The target was the glycerol operon regulatory protein from Nesterenkonia.

Target sequence: MQSVDRALEILEVIHAHGGQLSLSELATQTGLPAPTAHRLLRTMIAKGYIRQLANRSYCLGEKLILLGEAAAARA

Starting antibody Fv, with the heavy and light chains each numbered sequentially: VH: EVQLVESGGGLIQPGGSLRLSCVVSGFTISKYGMSWIRQAPGKGLEWVSVINNKGQIDYADSVKGRFTISRDSSQNTLYLQMNSLRAEDTAVYYCARIGYGPDAWGQGTLVTVSS VL: DIQMTQSPSPLSASVGDRVTITCQASQDIVNIVNWYQQKPGKAPKLLIHDADRLQAGVPSRFSGSGSGTDFTFTISSLQPEDIATYYCQQNFDYPSTFGGGTKVEIK

Structure prediction before any mutation:
Amino acid sequence: MQSVDRALEILEVIHAHGGQLSLSELATQTGLPAPTAHRLLRTMIAKGYIRQLANRSYCLGEKLILLGEAAAARA
Amino acid sequence: EVQLVESGGGLIQPGGSLRLSCVVSGFTISKYGMSWIRQAPGKGLEWVSVINNKGQIDYADSVKGRFTISRDSSQNTLYLQMNSLRAEDTAVYYCARIGYGPDAWGQGTLVTVSS
Amino acid sequence: DIQMTQSPSPLSASVGDRVTITCQASQDIVNIVNWYQQKPGKAPKLLIHDADRLQAGVPSRFSGSGSGTDFTFTISSLQPEDIATYYCQQNFDYPSTFGGGTKVEIK
């Protein structure tokens, strides 16, 4: 599904670029229109996968810690 | 050092065609968004077209159907094919790199559309 | 299309003055606003991107602020070399659009 691919790419791009990126940087890196990236980011924030910093950049959210711990426990 | 050098401008009659070139150095053209922006004499800046780093293209309504943006990654060159030129297309045309971080511009090439 | 309404234009100020230029977007553009300086006969130069991010090598007397629809560009202490026309640009959605420009002069 195209929206799932886009959301996962946002997470991977943030990780690959030092752990935080602005909306304009995310749109550039993903090739998404900024309105599309912004809508996805708001959804991901509501679900805990992304957090917005005081400087308005976006970083990985705490939900990913919980998921990572569960995955590591099964390794 | 990042450099953008436009060429291909000149005097042309209405209805004519011109092809602008922008040779870039100091970066790989396909890794960035690239844009054409124009400025009519004594006027402000007007965005014309973009090709992003994924190859997606868009145009201002005023030029859609008449202008075509393209790039040749092997020559590190951006193009603007301008057909059916009108007097209102008279402007300095700037090539610009569009990305996150420093925005770099060429010095422009003048296109004059006059009878 | 997103309209960018820039004011004032023109603007006269003395060396050392605080200069403020504003842009209002016709719809919410988050913070994706750039500010450019253009001197006569030259290409525009990017000073600030994403409303408040200063470009490398740009003097710290230049700053920007705002989000949503209202954006401000400030020169904290005007210098003679700052005589130029300043433009805002939204880069949030296509077509990308510029404000009408503010010509800053020394009185």
């Amino acid at each position: 599904m195209q929206s799932v691919d886009r959301a996962l790419e946002i997470l991977e791009v943030i990780h690959a670029h030092g752990g935080q990126l602005s909306l304009s940087e995310l749109a550039t890196q993903t090739g998404l229109p900024a309105p599309t990236a912004h809508r996805l980011l708001r959804t991901m924030i509501a679900k805990g996968y992304i957090r917005q910093l005081a400087n308005r950049s976006y970083c990985l959210g705490e939900k990913l810690i919980l998921l990572g711990e569960a995955a590591a426990a099964r390794a | 050092e990042v450099q953008l050098v436009e060429s291909g401008g000149g005097l042309i009659q209405p209805g004519g065609s011109l092809r602008l070139s922008c040779v870039v150095s100091g970066f790989t053209i396909s890794k960035y968004g690239m844009s054409w922006i124009r400025q009519a004499p004594g006027k402000g800046l007007e965005w014309v077209s973009v090709i992003n780093n994924k190859g997606q293209i868009d145009y201002a309504d005023s030029v859609k159907g008449r202008f075509t943006i393209s790039r040749d990654s092997s020559q590190n060159t951006l193009y603007l094919q301008m057909n059916s030129l009108r007097a209102e297309d008279t402007a300095v045309y700037y090539c610009a790199r569009i990305g996150y971080g420093p925005d770099a511009w060429g010095q422009g090439t003048l296109v004059t559309v006059s009878s | 299309d997103i309209q960018m309404t820039q004011s004032p234009s023109p603007l006269s100020a003395s060396v050392g003055d605080r200069v403020t230029i504003t842009c209002q977007a016709s719809q919410d553009i988050v913070n994706i606003v750039n500010w450019y300086q253009q001197k006569p006969g030259k290409a525009p130069k990017l000073l600030i991107h994403d409303a408040d991010r200063l470009q490398a090598g740009v003097p710290s007397r230049f700053s920007g602020s705002g989000s949503g629809t209202d954006f401000t560009f400030t020169i904290s202490s005007l210098q003679p070399e700052d005589i130029a026309t300043y433009y805002c640009q939204q880069n949030f959605d296509y077509p990308s659009t510029f404000g009408g420009g503010t010509k800053v002069e020394i009185k």

Every effect on binding reported here comes from a calculation on a predicted structure, and none from an experiment.

## Round 1: Light positions 30 and 51

The first mutations were light Val30Thr + Ala51Asp. Val30, in CDR-L1, rested against target Leu23 and His38, while Ala51, in CDR-L2, had no stable contact. The variant ranked about level with the starting design and was not kept. Thr30 held the same contacts, and target Arg56 gained a salt bridge to light Asp51, packing from light Asn31 and a hydrogen bond from the light Gly66 backbone. These additions brought no clear net benefit.

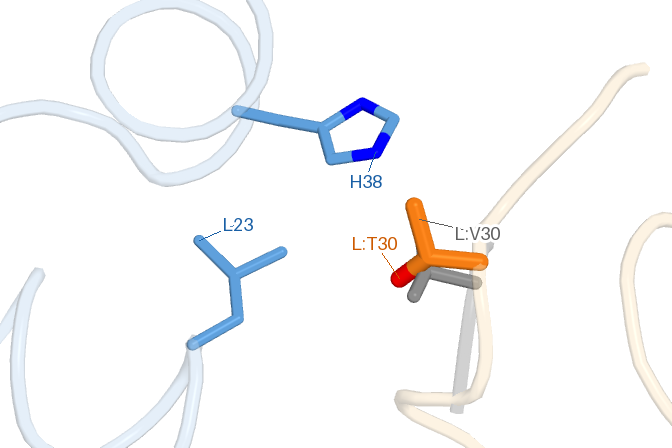
Light Val30Thr beside target Leu23 and His38, with the old side chain gray, the new one orange and target residues blue. Each close-up shows one of several predicted models, with close polar atoms joined by dashes; the text follows the consensus of the predictions, so the two can differ.

## Round 2: Heavy 54 and light 50

Heavy Lys54Tyr + light Asp50Ser replaced a CDR-H2 lysine that lay against target Gly31 and a CDR-L2 aspartate that hydrogen-bonded to target Ser24. The calculation strongly disfavored the pair. The antibody could not be placed reliably on the target, leaving no new contacts to interpret. Serine may have been too short to replace the aspartate, but either mutation could have been responsible.

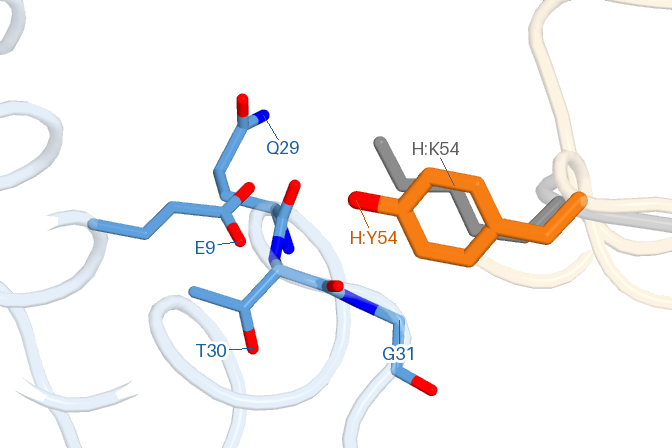
Heavy Lys54Tyr, overlaid on the earlier design's pose, near target Glu9, Gln29, Thr30 and Gly31.

## Round 3: Threonine and phenylalanine

Heavy Lys54Thr + light Asp50Phe changed the same partners of target Gly31 and Ser24. This variant ranked far worse than the start, and its binding mode was also uncertain. A phenylalanine side chain cannot reproduce aspartate's hydrogen bond, a plausible cost that could not be separated from the loss of the lysine.

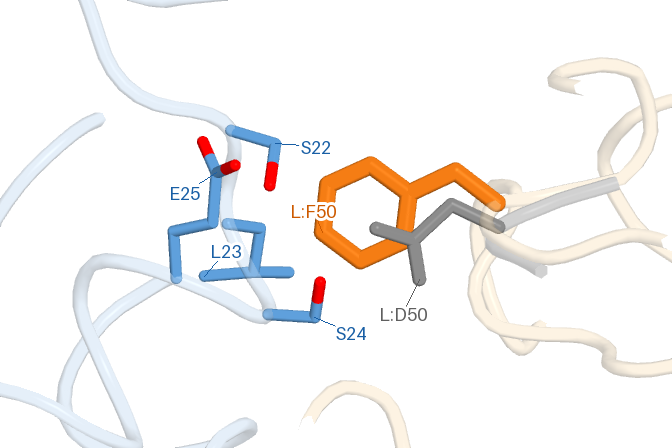
Light Asp50Phe, overlaid on the earlier pose, with target Ser22, Leu23, Ser24 and Glu25.

## Round 4: Aromatic rings in the light chain

Light Asp50His + Arg53Phe + Phe92Trp came next. Asp50 bonded to target Ser24, Arg53 grazed target Asn55 and Ser57, and Phe92, in CDR-L3, covered target Ala34 and Pro35. The combination was heavily disfavored. No dependable complex emerged, so the damage could not be traced to any one ring.

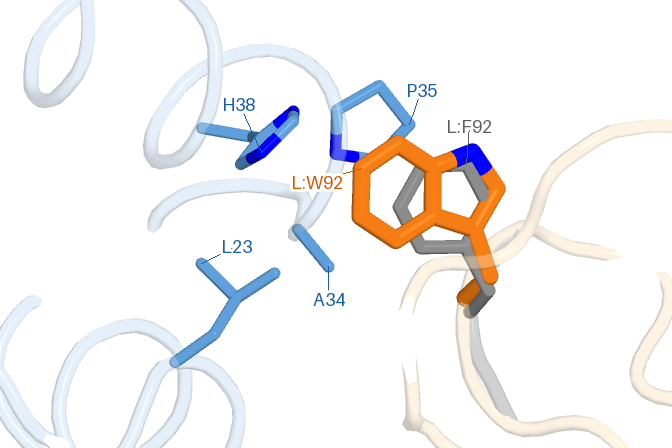
Light Phe92Trp, overlaid on the earlier pose, with target Leu23, Ala34, Pro35 and His38.

## Round 5: Glutamine at light 92

Light Phe92Gln alone exchanged the ring lying on target Ala34 and Pro35 for a flexible amide. It ranked far below the start, and the model no longer settled on a binding position. Alanine and proline offer nonpolar surfaces, so this patch probably needed a broad hydrophobic partner.

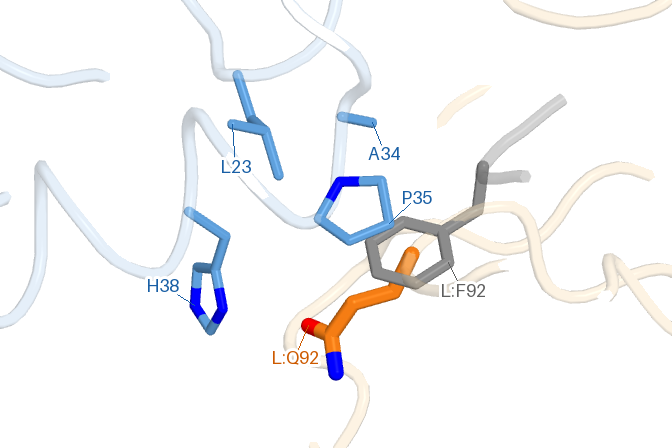
Light Phe92Gln with target Leu23, Ala34, Pro35 and His38.

## Round 6: Three light-chain amides

In light Ile32Asn + Asp50Gln + Asp52Asn, the original Ile32 touched target Leu23 and Ser24, Asp50 bonded to that serine, and Asp52 had no lasting contact. The calculation strongly preferred the starting design. The variant's placement was unreliable. Putting a polar group beside a leucine and removing two negative charges were both possible causes.

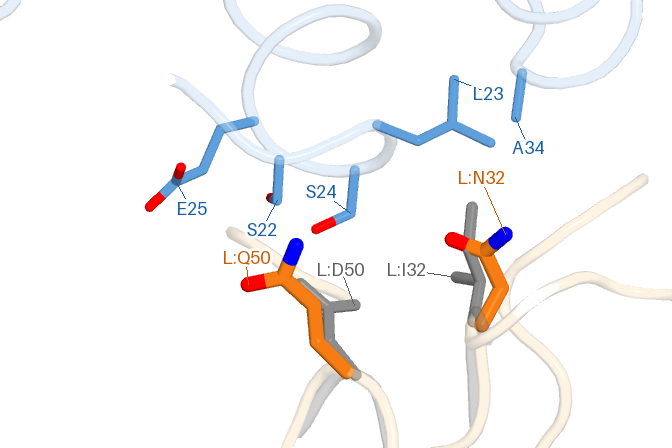
Light Ile32Asn + Asp50Gln, overlaid on the earlier pose, with target Ser22, Leu23, Ser24, Glu25 and Ala34.

## Round 7: Light positions 32 and 94

Light Ile32Val + Tyr94Thr shortened the CDR-L1 isoleucine on target Leu23 and Ser24, and replaced a CDR-L3 tyrosine that had no regular target partner. The pair ranked better and became the best design so far. Val32 retained only the Leu23 contact, and Thr94 stayed unengaged. The contacts did not explain the gain, though smaller side chains may have let the antibody settle differently.

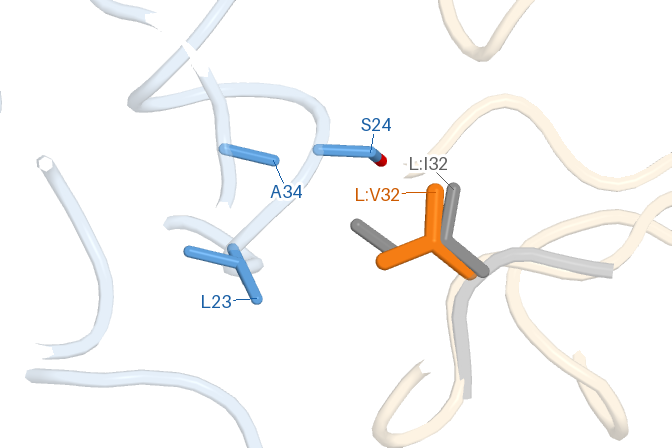
Light Ile32Val with target Leu23, Ser24 and Ala34.

## Round 8: Glycine at light 31

Light Asn31Gly removed a CDR-L1 side chain from a position that only brushed target Arg56. It ranked worse than the round 7 design. Gly31 brushed the same arginine, so the contacts offered little explanation. Glycine's extra backbone freedom may have loosened the loop.

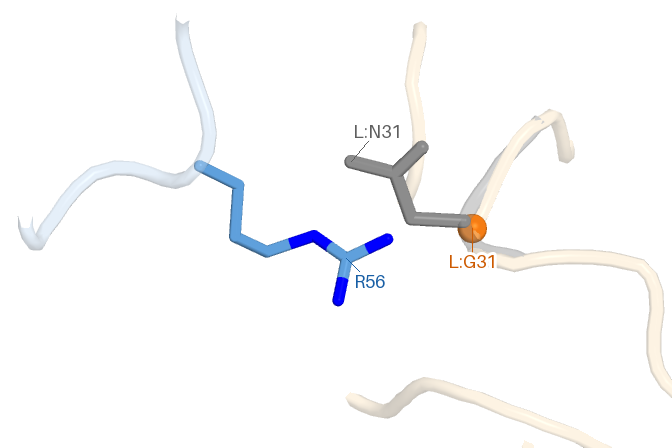
Light Asn31Gly beside target Arg56.

## Round 9: Heavy 100 and light 31

The mutations were heavy Tyr100Val + light Asn31His. In the best design so far, Tyr100 of CDR-H3 both leaned on and hydrogen-bonded to target Glu25, while Asn31 skimmed target Arg56. The calculation disfavored this variant. Val100 still touched Glu25 but had no hydroxyl to bond with it, and His31 lay against Arg56. Either the missing bond or a poor match between histidine and arginine could have mattered.

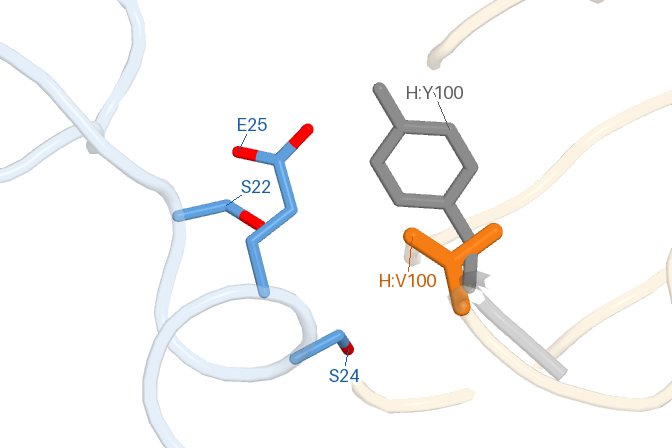
Heavy Tyr100Val with target Ser22, Ser24 and Glu25.

## Round 10: Light positions 31 and 50

Light Asn31Asp + Asp50Gln added a negative charge at the edge of target Arg56 and removed one that by now hydrogen-bonded to both target Ser22 and Ser24. The result ranked worse. Asp31 packed against Arg56 and formed a salt bridge with it. Gln50 kept the Ser22 bond and gained a backbone bond to Arg56 but lost Ser24, while light Arg53 came close to the like-charged Arg56. Those costs may have outweighed the new bridge.

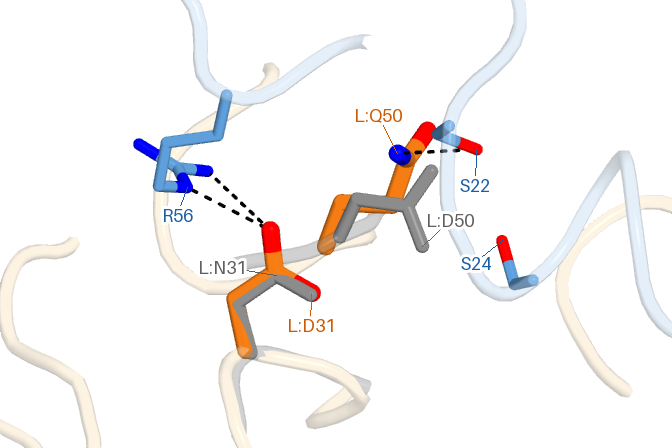
Light Asn31Asp + Asp50Gln with target Ser22, Ser24 and Arg56.

## Round 11: Heavy positions 53, 54 and 98

Heavy Asn53Leu + Lys54Glu + Ile98Val spanned CDR-H2 and CDR-H3. Asn53 lightly touched target Thr28 and Gln29, Lys54 now lay on target Thr30 and formed a salt bridge with target Glu9, and Ile98 had no consistent contact. The variant ranked far worse, with no trustworthy arrangement of the complex. Repulsion between the new glutamate and target Glu9 was a likely contributor, although it was not tested alone.

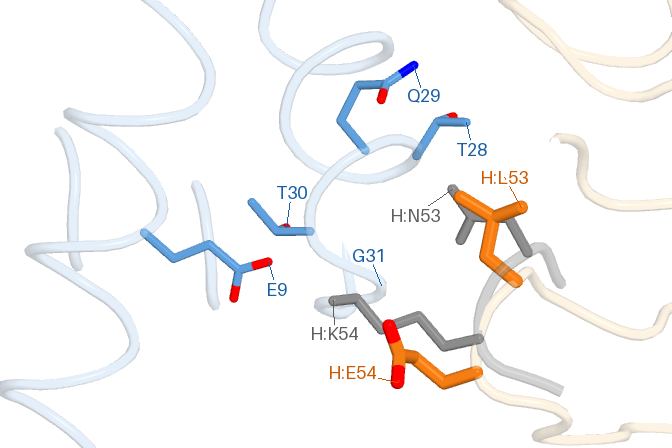
Heavy Asn53Leu + Lys54Glu, overlaid on the earlier pose, with target Glu9, Thr28, Gln29, Thr30 and Gly31.

## Round 12: Light positions 31 and 52

Light Asn31Gly + Asp52Lys altered two neighbors of target Arg56. Asn31 grazed it, and Asp52 formed a salt bridge with it in the best design so far. The pair was strongly disfavored and could not be positioned with confidence. Asn31Gly alone had cost less in round 8, which pointed to additional harm from Asp52Lys, probably because it turned attraction into repulsion.

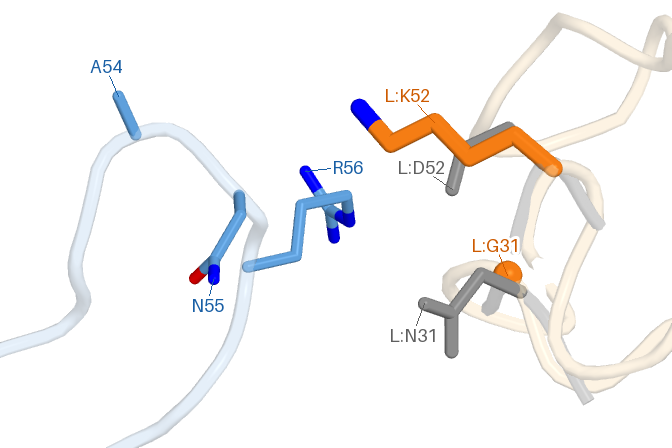
Light Asn31Gly + Asp52Lys with target Ala54, Asn55 and Arg56.

## Round 13: Aspartate at light 31

Light Asn31Asp, by itself, turned the amide at the fringe of target Arg56 into a similarly sized carboxylate. The calculation favored it, and it was carried forward. Asp31 packed against the arginine and formed a salt bridge, and light Asp50 gained a backbone hydrogen bond to the same residue. Charge pairing apparently outweighed the approach of light Arg53 to Arg56. The round 10 variant differed from this one only by Asp50Gln, which identified that mutation as its liability.

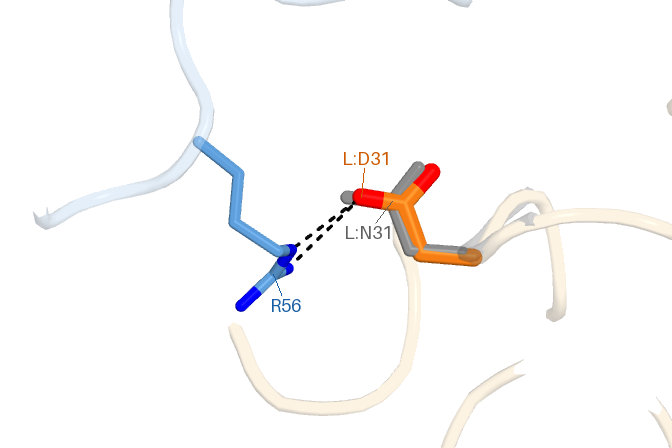
Light Asn31Asp beside target Arg56.

## Round 14: Heavy 57 and 99, light 53

Heavy Ile57Thr + heavy Gly99Arg + light Arg53Lys followed. Ile57 had no stable contact, and Gly99, in CDR-H3, just reached target Thr28. Arg53 hydrogen-bonded to target Ser57 and the target Asn55 backbone, close to target Arg56. The variant ranked better and became the best design so far.

Arg99 formed a salt bridge with target Glu25 and a backbone hydrogen bond to Thr28. Heavy Asn52, Asn53 and Lys54 gained bonds to the backbones of target Gly31, Gln29 and Thr30, respectively. Thr57 remained unengaged, and light Lys53 lost only the Ser57 bond. Heavy Tyr100 gave up its bond to Glu25, and light Phe92 a contact with target Leu23. The new heavy-chain network plausibly outweighed these losses, but no single mutation could be credited.

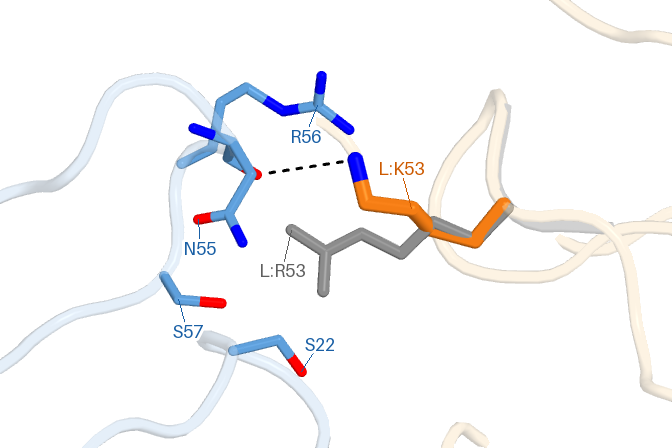
Light Arg53Lys with target Ser22, Asn55, Arg56 and Ser57.

## Round 15: Light positions 33 and 92

Light Val33Phe + Phe92Trp enlarged a CDR-L1 residue without a regular target contact and the ring on target Ala34 and Pro35. The pair was favored, and both mutations were kept. Trp92 held those contacts and extended to target His38, Phe33 remained unengaged, and light Asp93 lost its contact with Pro35. The broader ring probably covered the patch better, although Phe33 may have helped indirectly. Tryptophan's presence in the round 4 variant had therefore been no reason to dismiss it.

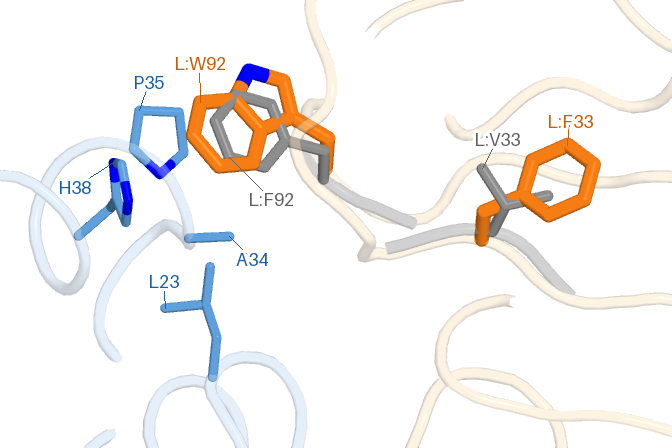
Light Val33Phe + Phe92Trp with target Leu23, Ala34, Pro35 and His38.

## Round 16: Heavy positions 33 and 99

Heavy Gly33Phe + Arg99Ala changed a CDR-H1 glycine that skimmed target Thr28 and the arginine that engaged both Thr28 and target Glu25. This ranked far below the round 15 design. Ala99 preserved the backbone bond to Thr28 but not the salt bridge. Phe33 pressed on target Thr28 and Gly31, and light Trp92 reached target Leu23, while heavy Asn52 lost its bond to Gly31. Added packing seemingly could not replace the polar contacts.

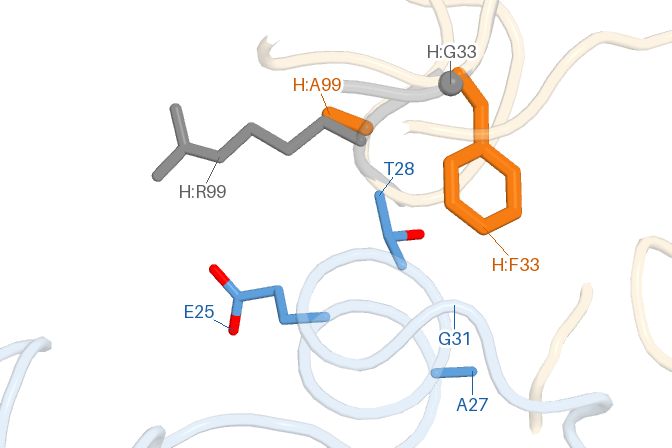
Heavy Gly33Phe + Arg99Ala with target Glu25, Ala27, Thr28 and Gly31.

## Round 17: Heavy 53, light 31 and 51

This round combined heavy Asn53Asp + light Asp31Asn + light Ala51Leu. Asn53 bonded to the backbone of target Thr28 and Gln29, Asp31 formed a salt bridge with target Arg56, and Ala51 grazed that arginine. The calculation sharply disfavored the set.

Asp53 and Leu51 made only glancing contacts, and Asn31 offered Arg56 a hydrogen bond in place of the bridge. Heavy Asn52 and Lys54 lost their bonds to the target backbone, and light Val30 left target Leu23, despite new packing elsewhere. Aspartate lacks asparagine's side-chain hydrogen-bond donor, which may have undone the CDR-H2 network, but the lost bridge could also have contributed.

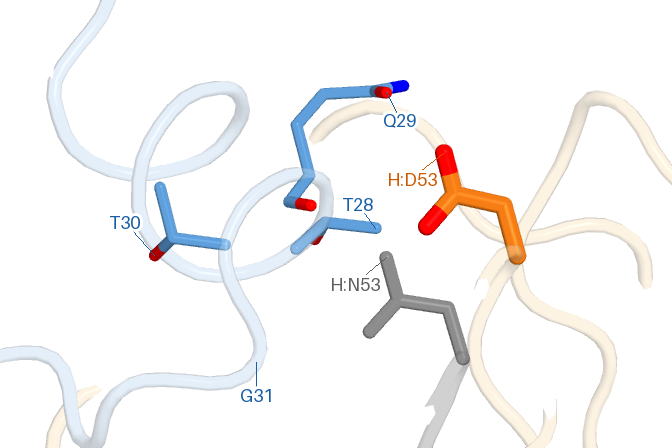
Heavy Asn53Asp with target Thr28, Gln29, Thr30 and Gly31.

## Round 18: Light positions 50 and 52

Light Asp50Met + Asp52Glu replaced both CDR-L2 aspartates. Asp50 hydrogen-bonded to target Ser22 and Ser24 and, through its backbone, to target Arg56, with which Asp52 formed a salt bridge. The variant ranked far worse. Met50 merely lay against Ser22 and Arg56, and Glu52 scarcely reached the arginine, though light Trp92 gained contact with target Leu23. Losing the polar network was the likely cost, and keeping the charge at position 52 had not preserved its bridge.

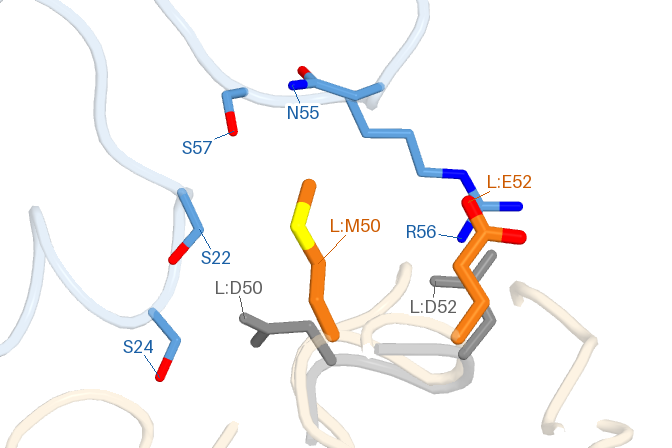
Light Asp50Met + Asp52Glu with target Ser22, Ser24, Asn55, Arg56 and Ser57.

## The final design and its lessons

The round 15 design was the best overall and ranked far better than the start, with a confidently predicted interface. It carried heavy Ile57Thr + Gly99Arg and light Asn31Asp + Ile32Val + Val33Phe + Arg53Lys + Phe92Trp + Tyr94Thr.

Final sequences: VH: EVQLVESGGGLIQPGGSLRLSCVVSGFTISKYGMSWIRQAPGKGLEWVSVINNKGQTDYADSVKGRFTISRDSSQNTLYLQMNSLRAEDTAVYYCARIRYGPDAWGQGTLVTVSS VL: DIQMTQSPSPLSASVGDRVTITCQASQDIVDVFNWYQQKPGKAPKLLIHDADKLQAGVPSRFSGSGSGTDFTFTISSLQPEDIATYYCQQNWDTPSTFGGGTKVEIK

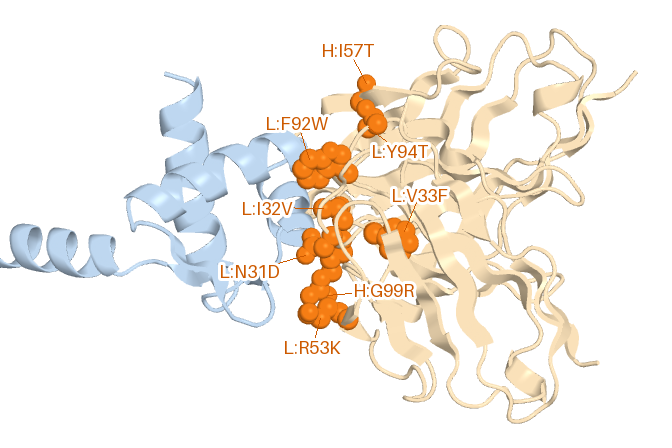
The whole final complex, with the target pale blue, the antibody pale orange and side chains that differ from the start as orange spheres.

On the light chain, the predictions favored short acidic side chains: Asp31 and Asp52 beside target Arg56, and Asp50 bonding to target Ser22 and Ser24. They also favored a large aromatic residue at light 92 over target Ala34, Pro35 and His38, with valines at light 30 and 32 against target Leu23.

On the heavy chain, the favored design met target Glu9 and Glu25 with positive charges at 54 and 99, and kept Tyr100 against Glu25. Asparagines at heavy 52 and 53 bonded to the target backbone from Thr28 to Gly31.

The changes most clearly disfavored were glutamine at light 50 or 92, glycine at light 31 and lysine at light 52. Although the evidence came from combined mutations, the predictions also argued against other replacements of light Asp50, removing the positive charge at heavy 54 or 99, and trading hydrogen bonds and salt bridges for extra nonpolar contact.